Biochemist: The target is a blue (type 1) copper domain-containing protein from Pseudomonadota, with this sequence: MSTLPNANRRRILQASGSLLLVAMAYSRHARAGETIDIELMGAGNGAHVWFNPRGLIIKRGQTIRWINREEGNVHTTTAYHPDYHGKPLRIPHGAQPWDSGYLMPGESFSVTFDTPGVYDYYCVPHEHAGMVGRIIVDTPDADAQALRQASDALLPAAARDGFVAIELIMAKRVVE

The starting design is a 72-residue minibinder: MTKAELARDIFFEFYDQVFAGGNWNISEEAIKALFKVLGELSGNPELFEKLKNNFLTDYRILKAVYDAEKAQ

Backbone model:
């Protein structure tokens, strides 16, 4: 069952993202509310699809804006959570899940992150193609590691194998 | 509802039925015909030509994965 994005919510989030970029130009100090883009990408007439960056660490209060940069495909950004398509829980306990619905070329969707931990997400139509991503907010949630590992068997192999290792994200901060 | 909004809604529903719903028994000729109609309905045939090409690529790849998994 598909969940279409709320057009008014998307327009508000897009406008908020633009205002945050202007605010960052005023101040170079590290501040809550900074917006970081993740691009939804494709090449080879859809043969290769991915999030860029694939792995990322951010601070609480920062906003991620996913933007579809592929001119001829649709994508989603969808948290691994039982509320969306019956997927295993792969975001911090108590964190709000999300599902953008289908994003046409040039469309975007934003989430502000307030709960520390590891957030695994995917593109619904491209999960079997390995289109997955990982965001760490502040620090990995140590108690969730075992549950995340146990759920790997429930994912398609391409998705399971597509996540950037937590240790690499912690070392590099941004993994393309 | 505008024609462009209708084309978008039909496209998303079709996309969802195939890739989320597992409906792999659709001929490529029917897919091409649908996307041509949606392109005309939307007023953006260039976009829907690109969407068709990516859809067919995804369809062929994922159907092959699906068929291989069922054979096991």
């Amino acid at each position: 069952m598909s969940t279409l994005p709320n057009a008014n919510r998307r327009r508000i989030l897009q406008a908020s993202g633009s205002l945050l970029l202007v605010a960052m130009a005023y101040s170079r100090h590290a501040r809550a509310g900074e917006t970081i883009d993740i691009e939804l990408m494709g090449a080879g007439n859809g043969a290769h699809v991915w999030f860029n960056p694939r792995g990322l660490i951010i601070k609480r209060g920062q906003t991620i804006r996913w933007i579809n940069r592929e001119e001829g495909n649709v994508h989603t950004t969808t948290a691994y959570h039982p509320d969306y398509h019956g997927k295993p829980l792969r975001i911090p306990h108590g964190a709000q899940p999300w599902d953008s619905g289908y994003l046409m070329p040039g469309e975007s969707f934003s989430v502000t992150f307030d709960t520390p931990g590891v957030y695994d997400y995917y593109c619904v139509p491209h999960e079997h193609a390995g289109m997955v991503g990982r965001i760490i907010v502040d620090t990995p949630d140590a108690d969730a590691q075992a549950l995340r590992q146990a759920s790997d068997a429930l994912l398609p192999a391409a998705a399971r194998d597509g996540f950037v290792a937590i240790e690499l994200i912690m070392a590099k901060r941004v993994v393309e | 509802m505008t024609k462009a909004e209708l084309a978008r809604d039909i496209f998303f529903e079709f996309y969802d039925q195939v890739f989320a719903g597992g409906n792999w028994n659709i001929s490529e000729e029917a897919i091409k015909a649908l996307f041509k109609v949606l392109g005309e309905l939307s007023g953006n045939p260039e976009l829907f030509e690109k969407l068709k090409n990516n859809f067919l690529t995804d369809y062929r790849i994922l159907k092959a994965v699906y068929d291989a998994e069922k054979a096991q």

Where do they meet?

Structural biologist: Mostly on target loops, around N45 and G46, E70 to V74, Y102 to P105, and V124 to H126, with H128 on an adjoining helix. Binder helix 1 lies against target V74, Y102, M104 and P125, while helix 3 runs past G72, N73, N45 and H128. All the structures and effects we discuss come from computation, not experiment.

Biochemist: Let's compare each candidate with its parent, the best design so far. Suppose I say the binder mutation F11L would impair recognition of the target. True?

Structural biologist: Not true; predicted recognition improves greatly. On helix 1, F11 rests against target V74 and M104, whereas leucine only grazes them. Binder D16 also gains a backbone hydrogen bond to target Y102. My inference is that the smaller side chain lets the helix settle better. This becomes the parent.

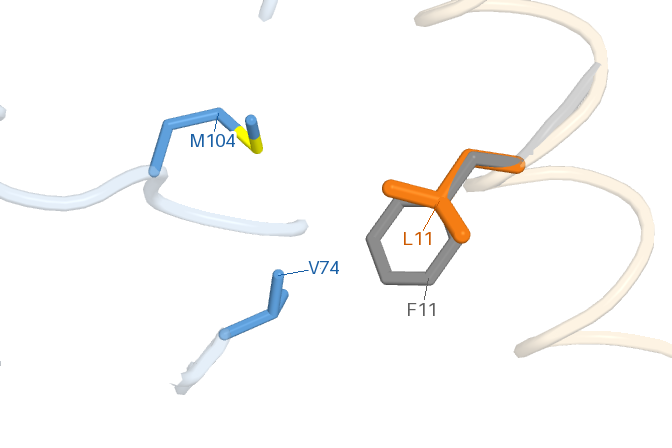
F11L beside target V74 and M104, with the old binder overlaid on the new pose, the old side chain gray, the new one orange and target residues blue. Dashes in these pictures mark polar contacts in a single prediction; the description keeps to bonds found in a majority of the models.

Biochemist: For binding, is E13N+L62H an upgrade or a downgrade?

Structural biologist: Neither; a sideways move in the predictions. Position 13 on helix 1 has no lasting target contact with either side chain. On helix 3, H62 keeps leucine's contact with target H128 and adds a hydrogen bond to it, without evident benefit to this candidate. The parent stays.

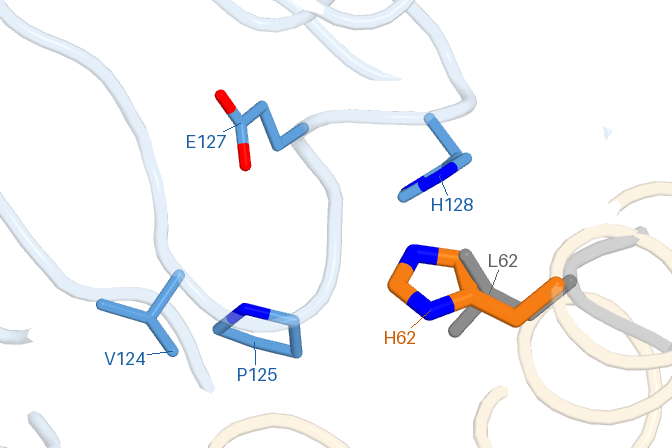
L62H with target V124, P125, E127 and H128.

Biochemist: Would you classify L47P as affinity-enhancing, affinity-reducing or neutral?

Structural biologist: Affinity-reducing, as modelled. L47 brushes target E71, G72, M104 and P105, while proline holds no contact. Further along helix 3, contacts rearrange, and binder N54 loses its hydrogen bond to target N73. Proline lacks the backbone NH that helices rely on, so it may distort this segment. It is dropped.

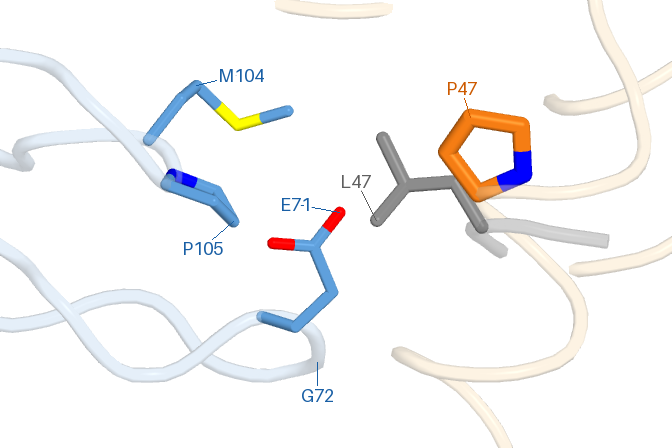
L47P with target E71, G72, M104 and P105.

Biochemist: How does A20I+L62N alter the interaction?

Structural biologist: The predicted interaction is enhanced. On helix 1, A20 scarcely reaches target H85 and V124, but the larger isoleucine sits against both. N62 keeps the contact with target H128 and adds a hydrogen bond. Fuller hydrophobic packing and the polar link could each help, but neither mutation is tested alone. Both pass into the new parent.

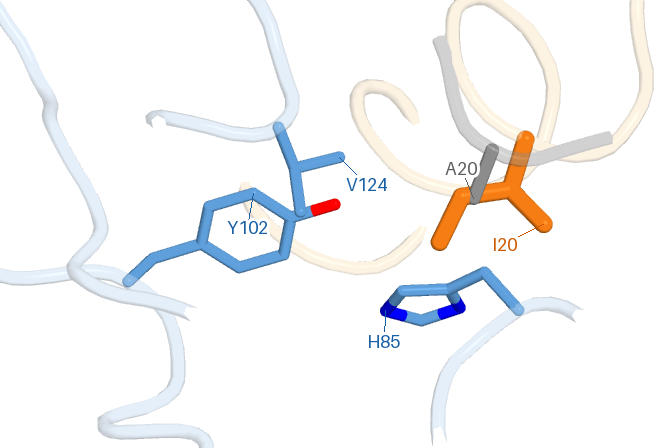
A20I with target H85, Y102 and V124.

Biochemist: F12E+N53K would impair recognition. True?

Structural biologist: Not true; computed recognition stays steady. F12 on helix 1 touches target Y102 and M104, and glutamate retains only Y102. Meanwhile, binder R8 gains a hydrogen bond to that tyrosine's backbone, which may compensate. Position 53 on helix 3 just skims target N45 either way. Neither mutation is kept.

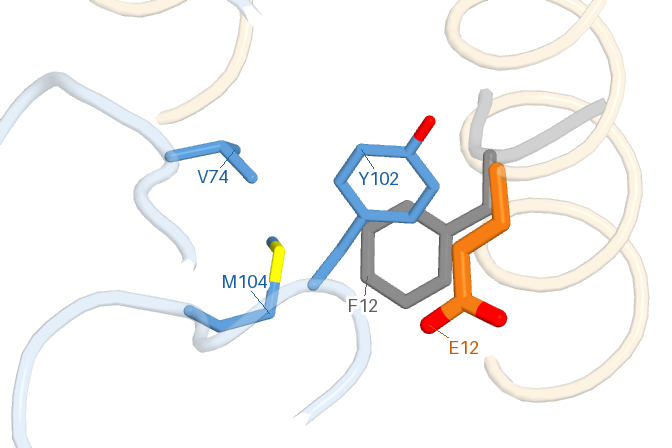
F12E with target V74, Y102 and M104.

Biochemist: Is R8E an upgrade or a downgrade?

Structural biologist: Neither, by prediction. R8 on helix 1 forms a salt bridge with target E107. Glutamate puts a like charge near E107 instead, and leans on target M104. Since even charge reversal is tolerated, that bridge probably contributes little. The parent keeps arginine.

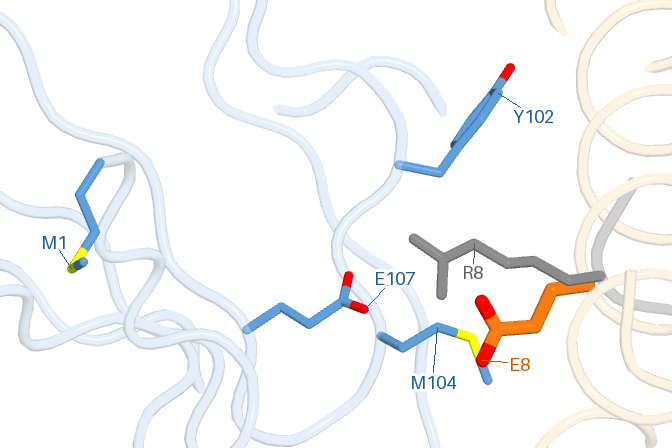
R8E with target M1, Y102, M104 and E107.

Biochemist: How would you classify D58A for affinity?

Structural biologist: As affinity-enhancing in the predictions. D58 on helix 3 presses against target H126 and hydrogen-bonds to it, while alanine only lightly touches H126 and P125. Binder N62 switches its hydrogen bond from target H128 to the backbone of P125. Stripping water from a carboxylate is costly, and perhaps the aspartate's bond does not repay that cost. A58 joins the parent.

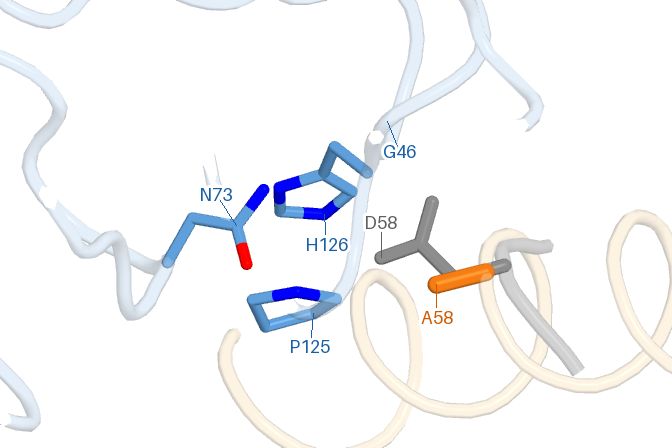
D58A with target G46, N73, P125 and H126.

Biochemist: What does F12Y+L47F do to the interaction?

Structural biologist: It leaves the modelled interaction essentially unaltered. Y12 preserves the contacts with target Y102 and M104, and F47 lies more firmly than leucine against target G72, M104 and P105. Binder L51 trades target G72 for V74, L11 loses target M104, and R8 loses its salt bridge. Gains and losses may cancel, and the parent stands.

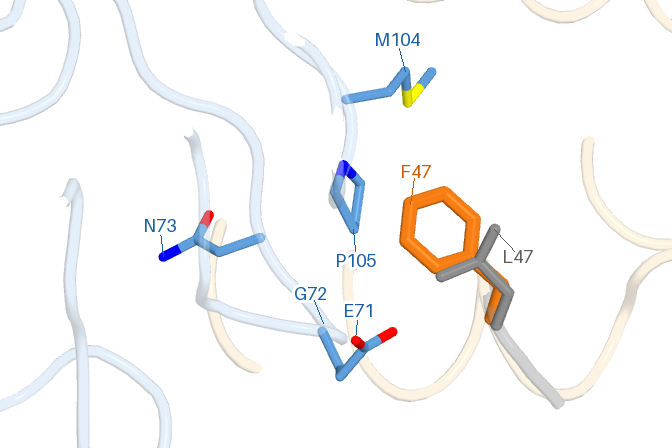
L47F with target E71, G72, N73, M104 and P105.

Biochemist: N54L would impair recognition. Is that true?

Structural biologist: True, predicted recognition is severely impaired. From helix 3, N54 hydrogen-bonds to target N73 and the backbones of G46 and G72. Leucine is similar in size and touches G72 and N73, but its side chain can make none of those bonds. The binder shifts, and its L11 leaves target M104. The amide seems to anchor helix 3 across these loops, and the parent retains it.

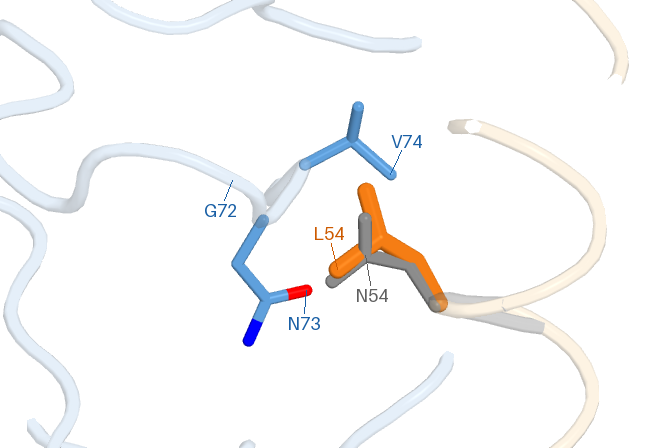
N54L with target G72, N73 and V74, the old binder overlaid on the new pose.

Biochemist: Upgrade or downgrade for Y15K+L51D?

Structural biologist: A large predicted downgrade. Y15 on helix 1 spans target V74, Y102 and P125, and lysine gives up P125. On helix 3, D51 keeps leucine's backbone hydrogen bond with target G72 but loses N73. Binder L11 also parts from target M104. Putting charges where a ring and a hydrophobic side chain sit could be costly, though I cannot divide the blame. Both are discarded.

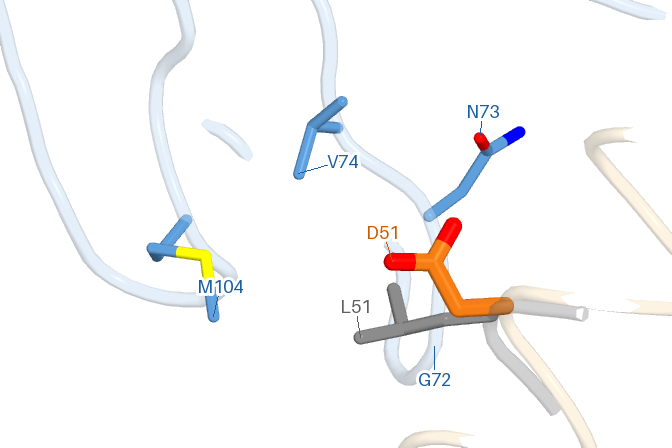
L51D with target G72, N73, V74 and M104.

Biochemist: Is F12E+N53Q affinity-enhancing, affinity-reducing or neutral?

Structural biologist: Neutral, as computed. E12 again holds target Y102 and releases M104, while Q53 touches target N45 more lightly than this parent's asparagine. Binder R8 reaches target M104 and hydrogen-bonds to the Y102 backbone, possibly covering for the missing ring. The parent is unchanged.

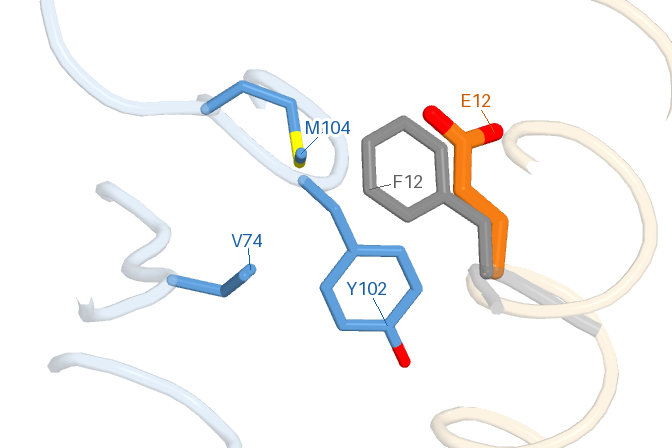
F12E beside target V74, Y102 and M104.

Biochemist: How does F12M+T57Y change the interaction?

Structural biologist: The predicted interaction is about the same. Flexible, hydrophobic M12 keeps target Y102 and M104 and adds V74. On helix 3, Y57 loses threonine's hydrogen bond to the target N45 backbone but reaches A47. Binder R8 picks up target M104 and the Y102 backbone, while N62 slips off target H128. Neither mutation carries forward.

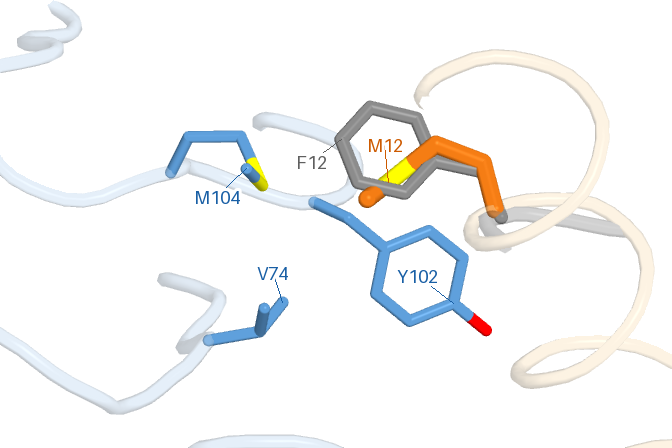
F12M with target V74, Y102 and M104.

Biochemist: R8K would impair recognition. True?

Structural biologist: Not true; recognition is expected to hold steady. Lysine preserves the positive charge and the salt bridge to target E107, and also lies against target M104. As with glutamate, the side chain here seems to matter little. R8 stays.

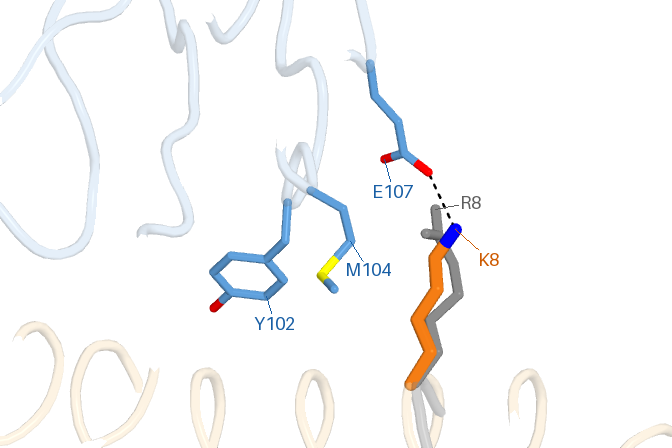
R8K with target Y102, M104 and E107.

Biochemist: For binding, is I61L an upgrade or a downgrade?

Structural biologist: A sideways move, as modelled. I61 on helix 3 rests on target H128, and leucine extends that contact to A129. These isomers offer similar hydrophobic bulk, which may be all this spot needs. The parent keeps isoleucine.

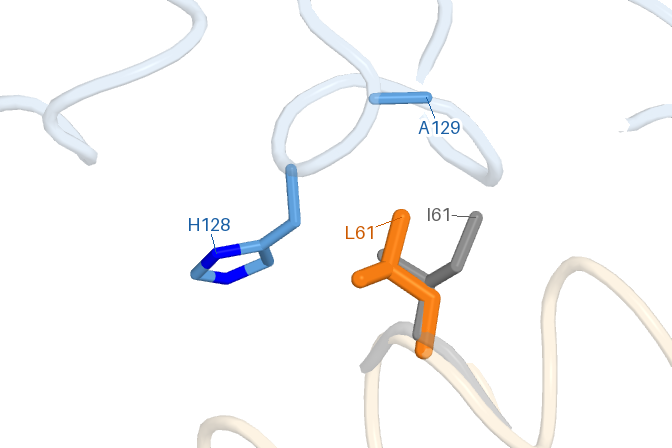
I61L with target H128 and A129.

Biochemist: Which affinity class does K50S fall into?

Structural biologist: Neutral, by prediction. K50 on helix 3 forms a salt bridge with target E71 and touches G72. The short, uncharged serine keeps only G72. Salt bridges open to water often yield little net benefit, which may apply here. Serine is not adopted.

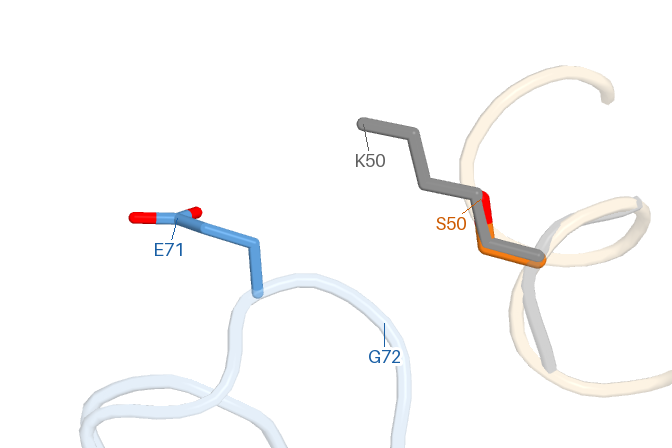
K50S with target E71 and G72.

Biochemist: How does T57Y alone alter the interaction?

Structural biologist: It leaves the computed interaction much as it is. Both side chains contact target G46, and tyrosine again exchanges the hydrogen bond to the N45 backbone for contact with A47. Either that bond is dispensable or the ring makes up for it. T57 remains.

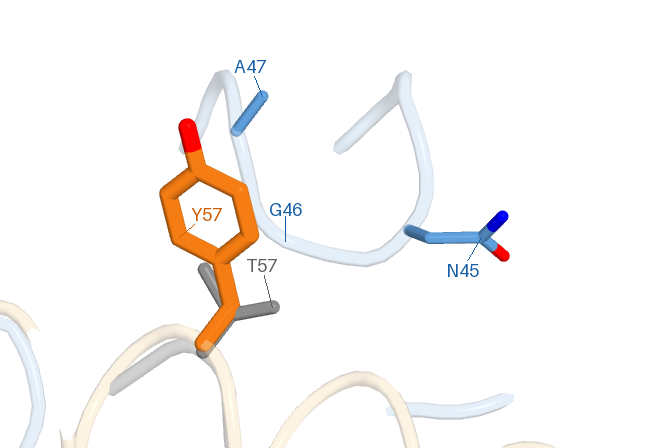
T57Y with target N45, G46 and A47.

Biochemist: K50R would impair recognition. True?

Structural biologist: Not true; predicted recognition stays level. Arginine keeps the charge, yet forms no salt bridge and only grazes target E71 and G72. Together with serine, it suggests that lysine's bridge is optional. The parent stands.

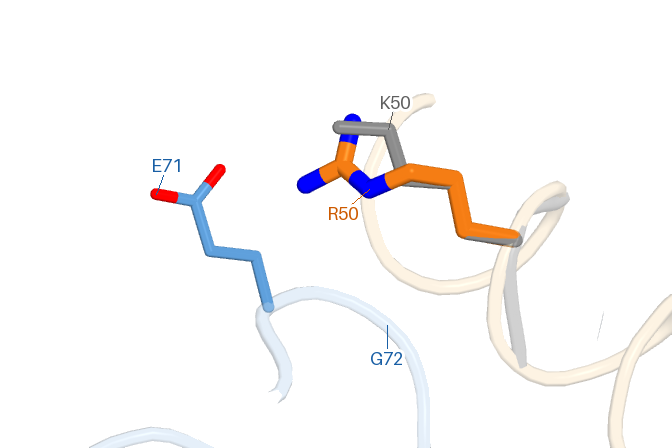
K50R with target E71 and G72.

Biochemist: Which design ranks best overall?

Structural biologist: The one carrying F11L+A20I+D58A+L62N. It ranks far above the start, and its interface is predicted with confidence. Its sequence is: MTKAELARDILFEFYDQVFIGGNWNISEEAIKALFKVLGELSGNPELFEKLKNNFLTAYRINKAVYDAEKAQ

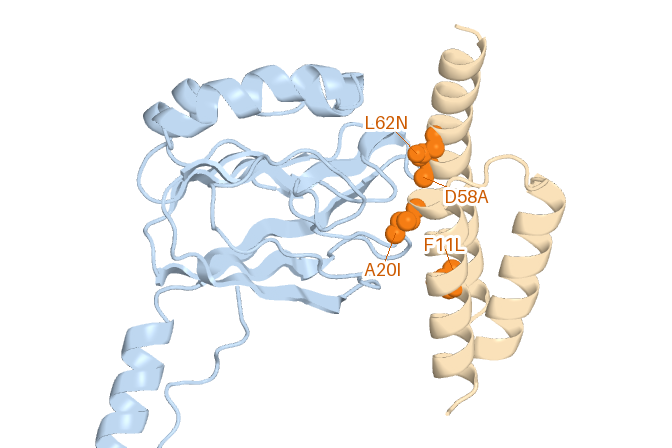
The whole final complex, with the target pale blue, the binder pale orange and side chains that differ from the start as orange spheres.

Biochemist: So what does this target want from a binder?

Structural biologist: On helix 1, the predictions favor a well-fitted, largely hydrophobic face. Leucine suits position 11, beside target V74 and M104, much better than phenylalanine. The best design also has aromatic Y15 across target V74, Y102 and P125, and I20 against target H85 and V124, though the evidence for those comes from paired mutations.

On helix 3, they favor asparagine at 54 to hydrogen-bond with the target's loops, and small, uncharged alanine over aspartate at 58, near target H126. Hydrophobic L51 by target G72 and N73, and polar N62 by target P125 and H128, again have support only from pairs.

Binder positions 8, 12, 50, 53, 57 and 61 tolerate the replacements tried, and an extra contact alone is no promise of stronger predicted binding. The changes to avoid are proline at 47, leucine in place of the amide at 54, and charges at 15 and 51 together.